# Reading a nanobody interface with a DUF3297 protein

A tyrosine stands out on the DUF3297 family protein from Erythrobacter, its aromatic ring set among leucine, valine and isoleucine side chains at the site where our nanobody sits. Every complex here is a model, and every binding outcome is a prediction drawn from it.

Target, possibly one domain of the protein: MTEENTPKPSGNDVPPAHLSVNPRNPAFDAEVLQRGVGIRFKDRVRTDIEEYSITEGWVRVQAGKTVDRKGQPLTIKLTGPVEAWYEDLGDNPPVAKRD

Starting nanobody: QVKLQQSGGGLVQPGGSLRLSCAASESISNFKSMGWYRQAPGNQRELVATITSDGTTNYADSVKGRFTISRDNAKNTVYLQMNNLEPGDTAVYYCNLERIVMGSLTFDYWGQGTQVTVSS

Computed backbone of the complex, before any changes:
Amino acid sequence: MTEENTPKPSGNDVPPAHLSVNPRNPAFDAEVLQRGVGIRFKDRVRTDIEEYSITEGWVRVQAGKTVDRKGQPLTIKLTGPVEAWYEDLGDNPPVAKRD
Amino acid sequence: QVKLQQSGGGLVQPGGSLRLSCAASESISNFKSMGWYRQAPGNQRELVATITSDGTTNYADSVKGRFTISRDNAKNTVYLQMNNLEPGDTAVYYCNLERIVMGSLTFDYWGQGTQVTVSS
Repeated sequence: MTEENTPKPSGNDVPPAHLSVNPRNPAFDAEVLQRGVGIRFKDRVRTDIEEYSITEGWVRVQAGKTVDRKGQPLTIKLTGPVEAWYEDLGDNPPVAKRD
Repeated sequence: QVKLQQSGGGLVQPGGSLRLSCAASESISNFKSMGWYRQAPGNQRELVATITSDGTTNYADSVKGRFTISRDNAKNTVYLQMNNLEPGDTAVYYCNLERIVMGSLTFDYWGQGTQVTVSS
């Protein structure tokens, strides 16, 4: 794990196309999440998104206070365009989006 | 990642003053909470002061009226002004920034610690 394996902040420094806050989900990535991730869904900035796919065009949001048997939040899937950026890059970060 | 660099500690006599600084490598305006904690030998780390993104402050009872938390968003720095210091204030002081990610995950980022020693 060296500096050469880390994306440089120059247009390509964007969050992954698929990301989840749930550690049991294969798309979970603590190093990515620790940088802070901003999300825009259907042209609105959202702060309630638990998982997204930019490529497939969906997000998952918590279904109120509902939890499963293990205390994990239940989510619902909403379809639409997704954009994401790292919050540690200042005012005009590169944005991951579907071209 | 955010990097936090602390400065401003040291040795001071009772009744003296110190100002601690915590400089962040990125804008602090986007963090939910910023604060100072302290840990004396043999004790758990305890809250000293916090300031939220909207400017609301909170202080431990033991420091109210003597300590002031503030921030300078242009310099990405959080401060703790400590006045009328007492021997019981002797501790390592840590700055903390708190970020909420995607509405549900809380990450805390800690400075390296700054020793404050109050003795005659």

Numbering runs sequentially along each chain, without an antibody scheme. Initially, the binder's CDR3 loop places M102 against that tyrosine, target Y52, while binder V101, L105 and F107 meet target L33. Each variant is compared with the parent, the best design so far.

## 1. Position 109

Problem: What does Y to W at position 109, in CDR3, do?

Solution: Predicted affinity is essentially unchanged, so the parent stays. Tyrosine hydrogen-bonds to the backbone of target Q34, whereas tryptophan rests against that residue. Binder R99 picks up the backbone bond but loses its salt bridge to target E87, so the changes may cancel.

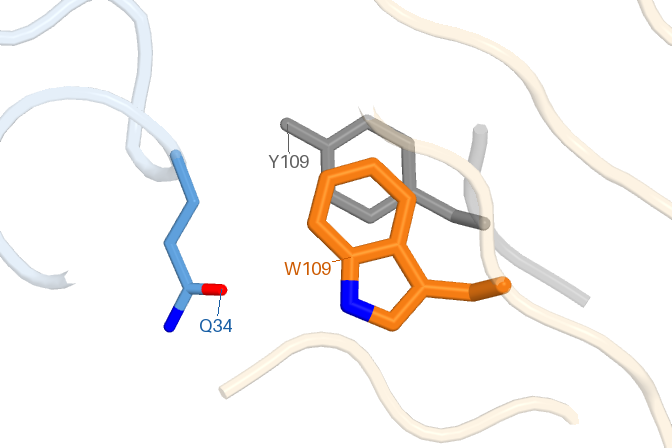
Y to W at position 109 near target Q34, with the old side chain gray, the new one orange and target residues blue. The close-ups each come from a single predicted structure, whose polar contacts are dashed; the text follows the consensus of the predictions, so the two can differ.

## 2. Position 102

Problem: How does Y compare with M at position 102, in CDR3?

Solution: M to Y sharply decreases predicted affinity. Methionine touches target L19, V21, V37, I39, I49, E50 and Y52, a mostly hydrophobic pocket. The variant has no reliable pose, but a rigid ring probably cannot follow the contours that a flexible chain fills.

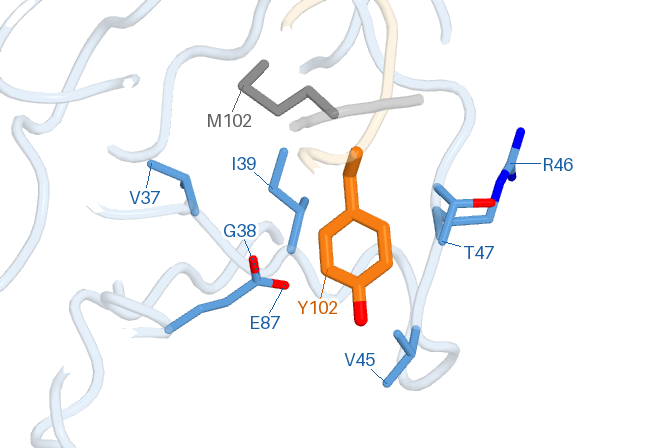
M to Y at position 102, overlaid on the parent's pose near target V37, I39 and T47.

## 3. Position 109

Problem: What follows from Y to H at position 109?

Solution: Predicted affinity increases, and this variant becomes the parent. Histidine gives up the bond to target Q34 and makes no lasting contact itself. However, binder V101 and G103 gain backbone hydrogen bonds to target V37 and I49. The smaller ring may let the loop settle differently.

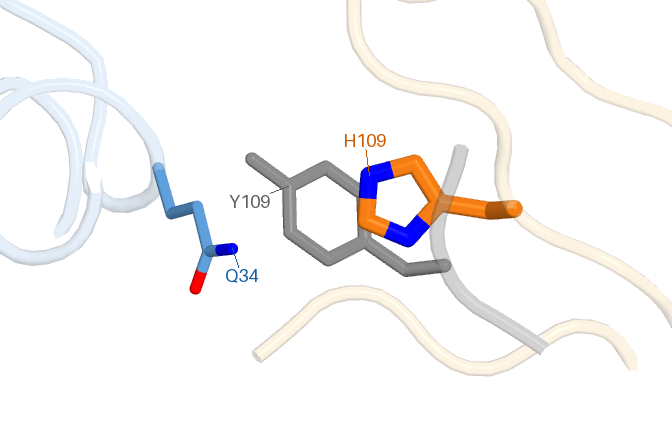
Y to H at position 109, beside target Q34.

## 4. Position 107

Problem: How does F to N at position 107, in CDR3, fare?

Solution: Predicted affinity decreases steeply. The parent's phenylalanine lies against target Q34 on a helix, and the variant cannot be placed with confidence. Small, polar asparagine probably fails to replace the ring's broad packing surface.

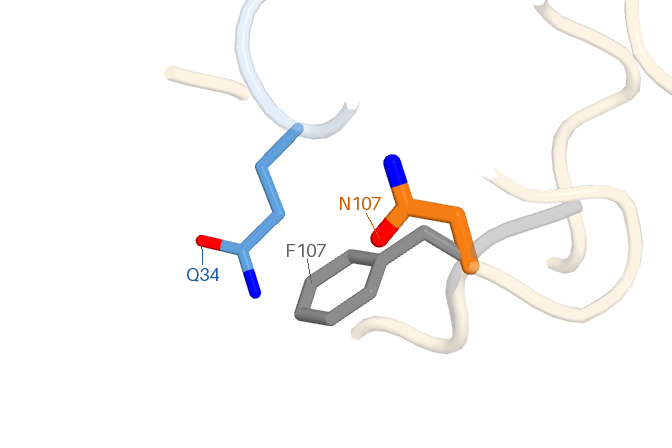
F to N at position 107, overlaid on the parent's pose near target Q34.

## 5. Position 105

Problem: What is the effect of L to T at position 105, in CDR3?

Solution: The result is a large decrease in predicted affinity, with no dependable pose. Leucine covers target V21 and L33. Threonine is shorter and carries a hydroxyl, which likely suits these oily neighbors poorly.

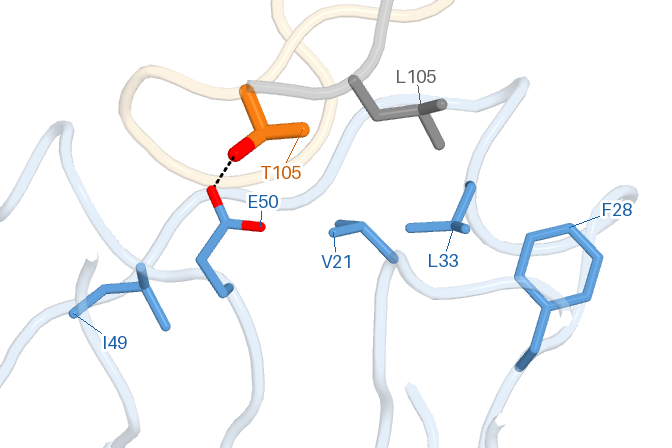
L to T at position 105, near target V21, F28 and L33.

## 6. Position 99

Problem: What happens with R to M at position 99, in CDR3?

Solution: Predicted affinity decreases. In this parent, arginine hydrogen-bonds to the backbone of target Q34. Methionine keeps much of the bulk but cannot donate that bond, and it finds no consistent contact in exchange.

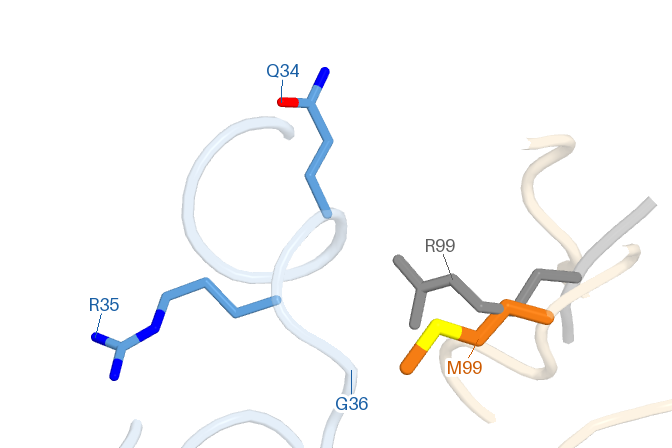
R to M at position 99, near target Q34, R35 and G36.

## 7. Position 104

Problem: What does S to I at position 104, in CDR3, bring?

Solution: Predicted affinity decreases greatly. Serine hydrogen-bonds to target E50 through both backbone and side chain. Isoleucine holds neither bond, the pose shifts, and binder M102 loses target I49. A branched side chain may fit this part of the loop badly.

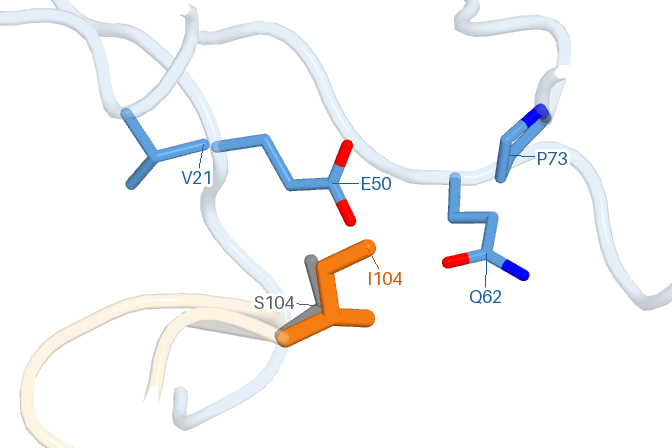
S to I at position 104, near target V21, E50 and Q62.

## 8. Position 103

Problem: How does the model respond to G to D at position 103, in CDR3?

Solution: Predicted affinity decreases by a wide margin. Glycine pairs its backbone with target I49, while aspartate bonds to target T47 and touches D48. Binder V101 and S104 lose backbone bonds too. The added side chain seems to disturb the loop, and neighboring negative charges may add to the cost.

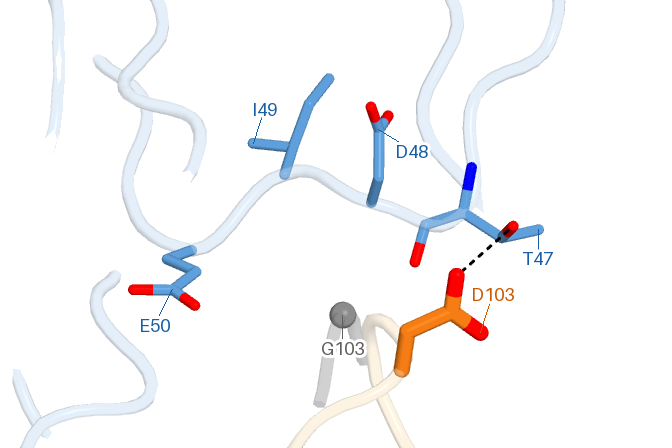
G to D at position 103, beside target T47, D48, I49 and E50.

## 9. Position 105

Problem: What about L to D at position 105?

Solution: A large decrease in predicted affinity follows, and the pose is uncertain. Replacing the leucine that covers target V21 and L33 would put a charge against hydrocarbon. Together with threonine, this suggests a need for nonpolar bulk.

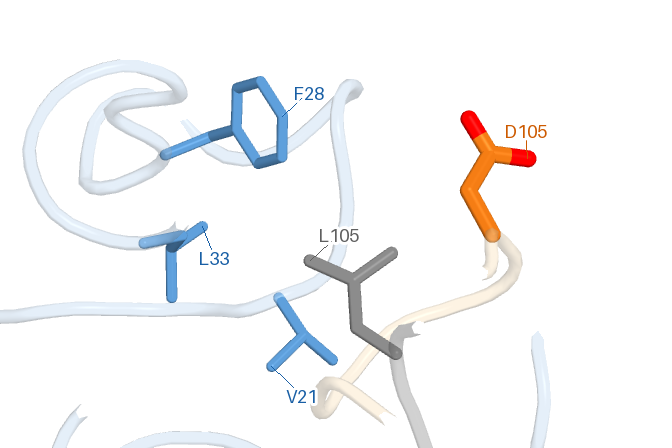
L to D at position 105, overlaid on the parent's pose near target V21, F28 and L33.

## 10. Position 99

Problem: Where does R to A at position 99 lead?

Solution: Predicted affinity increases, making this the new parent. Like methionine, alanine loses the bond to target Q34, but here the binder repositions. Its framework residue Q1 reaches target W85 and P93, and its N30 meets target T47, although its V101 and M102 leave target L33. Removing bulk may permit a fit that methionine blocks.

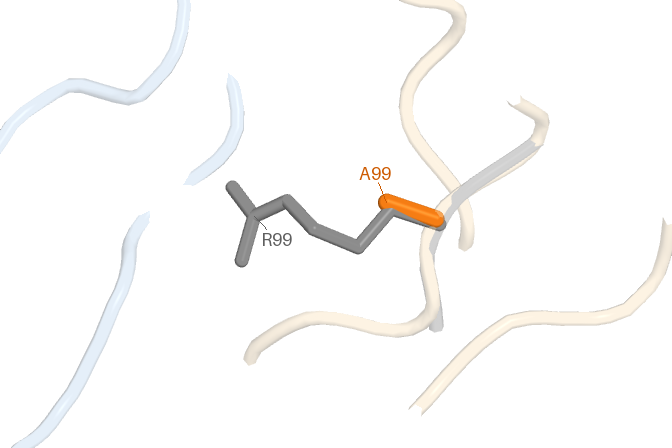
R to A at position 99, with the earlier binder overlaid on the new pose and no target residue close enough to draw.

## 11. Position 103

Problem: What comes of G to Q at position 103?

Solution: Predicted affinity decreases sharply. Glycine now pairs its backbone with target T47 and I49. Glutamine keeps only the T47 bond and touches target Q62, while binder S104 and H109 lose hydrogen bonds. Since glutamine is neutral, charge alone cannot explain this position.

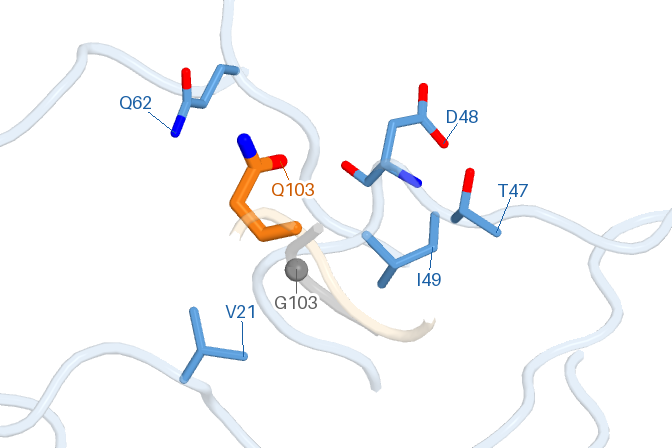
G to Q at position 103, near target T47, I49 and Q62.

## 12. Position 100

Problem: Does I to L at position 100, in CDR3, matter?

Solution: Predicted affinity holds about level, and the parent is retained. Both isomers lean on target T47, so this contact appears indifferent to where the side chain branches.

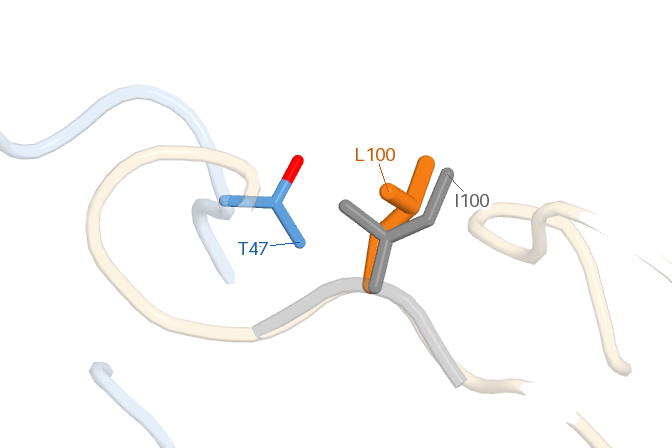
I to L at position 100, beside target T47.

## 13. Position 103

Problem: How does G to L at position 103 perform?

Solution: Predicted affinity decreases heavily. Leucine preserves the backbone bonds to target T47 and I49 and adds contact with E50 and Q62. Yet binder M102 loses target L19 and its backbone bond to V37. Charged, polar and nonpolar replacements all unsettle neighbors, suggesting the loop needs glycine's small size or flexibility.

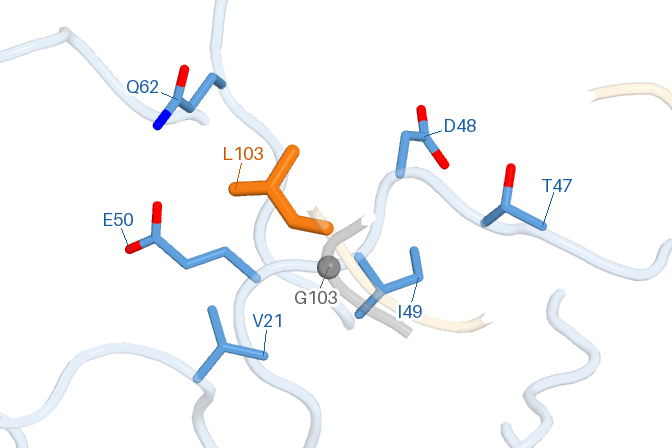
G to L at position 103, near target T47, I49, E50 and Q62.

## 14. Position 101

Problem: What results from V to T at position 101, in CDR3?

Solution: The decrease in predicted affinity is large, and no convincing pose emerges. The parent's valine rests against target E87, which does little to explain the result. Threonine has nearly the same shape, so its added polarity is the likely cause.

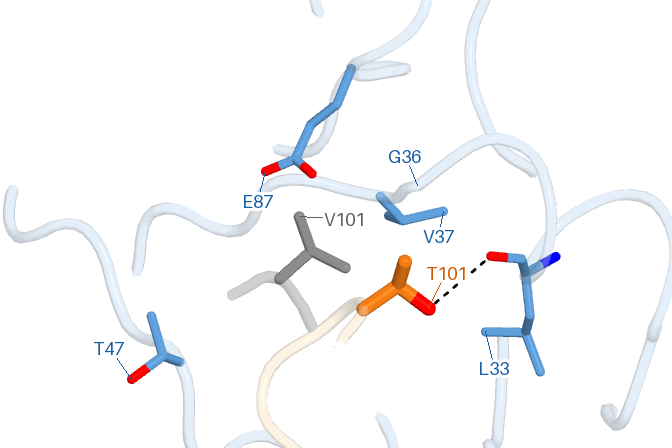
V to T at position 101, near target L33, V37 and E87.

## 15. Position 104

Problem: What does S to T at position 104 change?

Solution: Predicted affinity decreases dramatically. In this parent, serine's backbone and hydroxyl both bond to the backbone of target T47. Threonine keeps neither bond, and new contacts elsewhere, including a salt bridge from binder K3 to target D91, do not compensate. As with isoleucine, branching close to the backbone may be the obstacle.

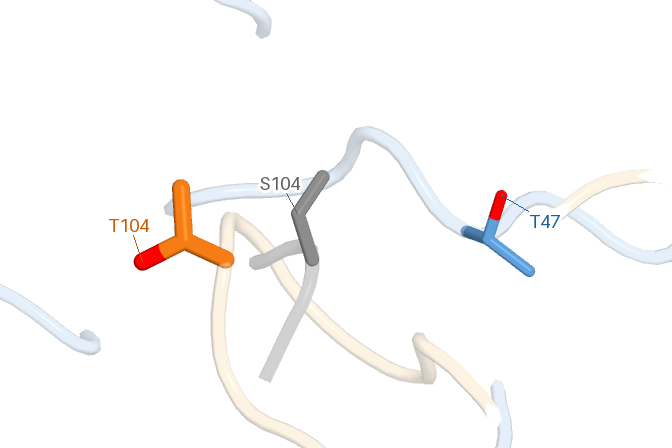
S to T at position 104, beside target T47.

## 16. Position 30

Problem: How does N to S at position 30, in CDR1, turn out?

Solution: Predicted affinity decreases. Asparagine sits against target T47, which the shorter serine only grazes, and binder H109 loses its hydrogen bond to target E87. Reach probably matters here.

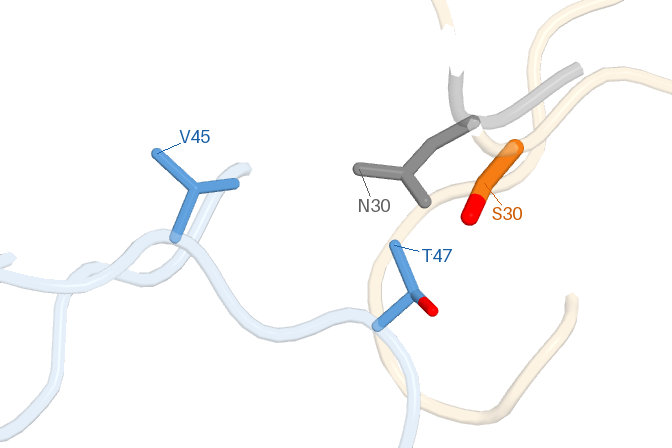
N to S at position 30, near target V45 and T47.

## What this target wants

The best design is variant 10, carrying Y to H at position 109 and R to A at position 99. Its predicted affinity is far above the starting nanobody's, though the modeled interface is only moderately confident.

Final nanobody: QVKLQQSGGGLVQPGGSLRLSCAASESISNFKSMGWYRQAPGNQRELVATITSDGTTNYADSVKGRFTISRDNAKNTVYLQMNNLEPGDTAVYYCNLEAIVMGSLTFDHWGQGTQVTVSS

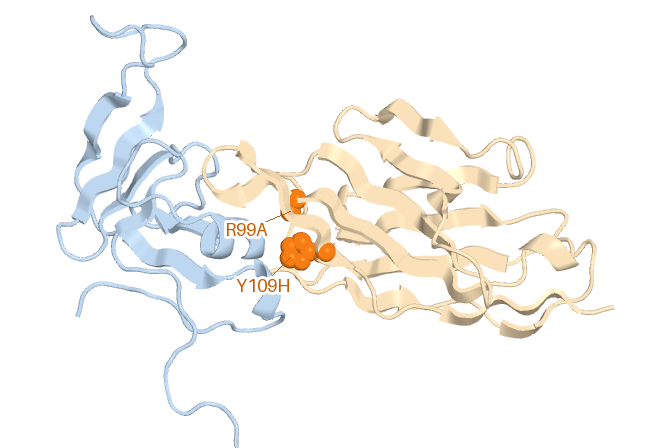
The final complex, with the target pale blue, the binder pale orange and the substituted side chains as orange spheres.

The predictions favor a CDR3 that places flexible M102 in the hydrophobic pocket around target L19, V37, I39 and Y52. Binder G103 and S104 should stay small and unbranched, pairing with the target backbone at T47 and I49. Nonpolar V101, L105 and F107 are preferred, with L105 on target L33 and F107 against target R35, G36, E87 and D88.

Around that core, the models favor alanine at binder position 99, histidine at 109 to bond with target E87, and asparagine at 30, while position 100 accepts isoleucine or leucine. They argue against tyrosine at 102, a side chain at 103, branching at 104, and polar replacements at 101, 105 or 107.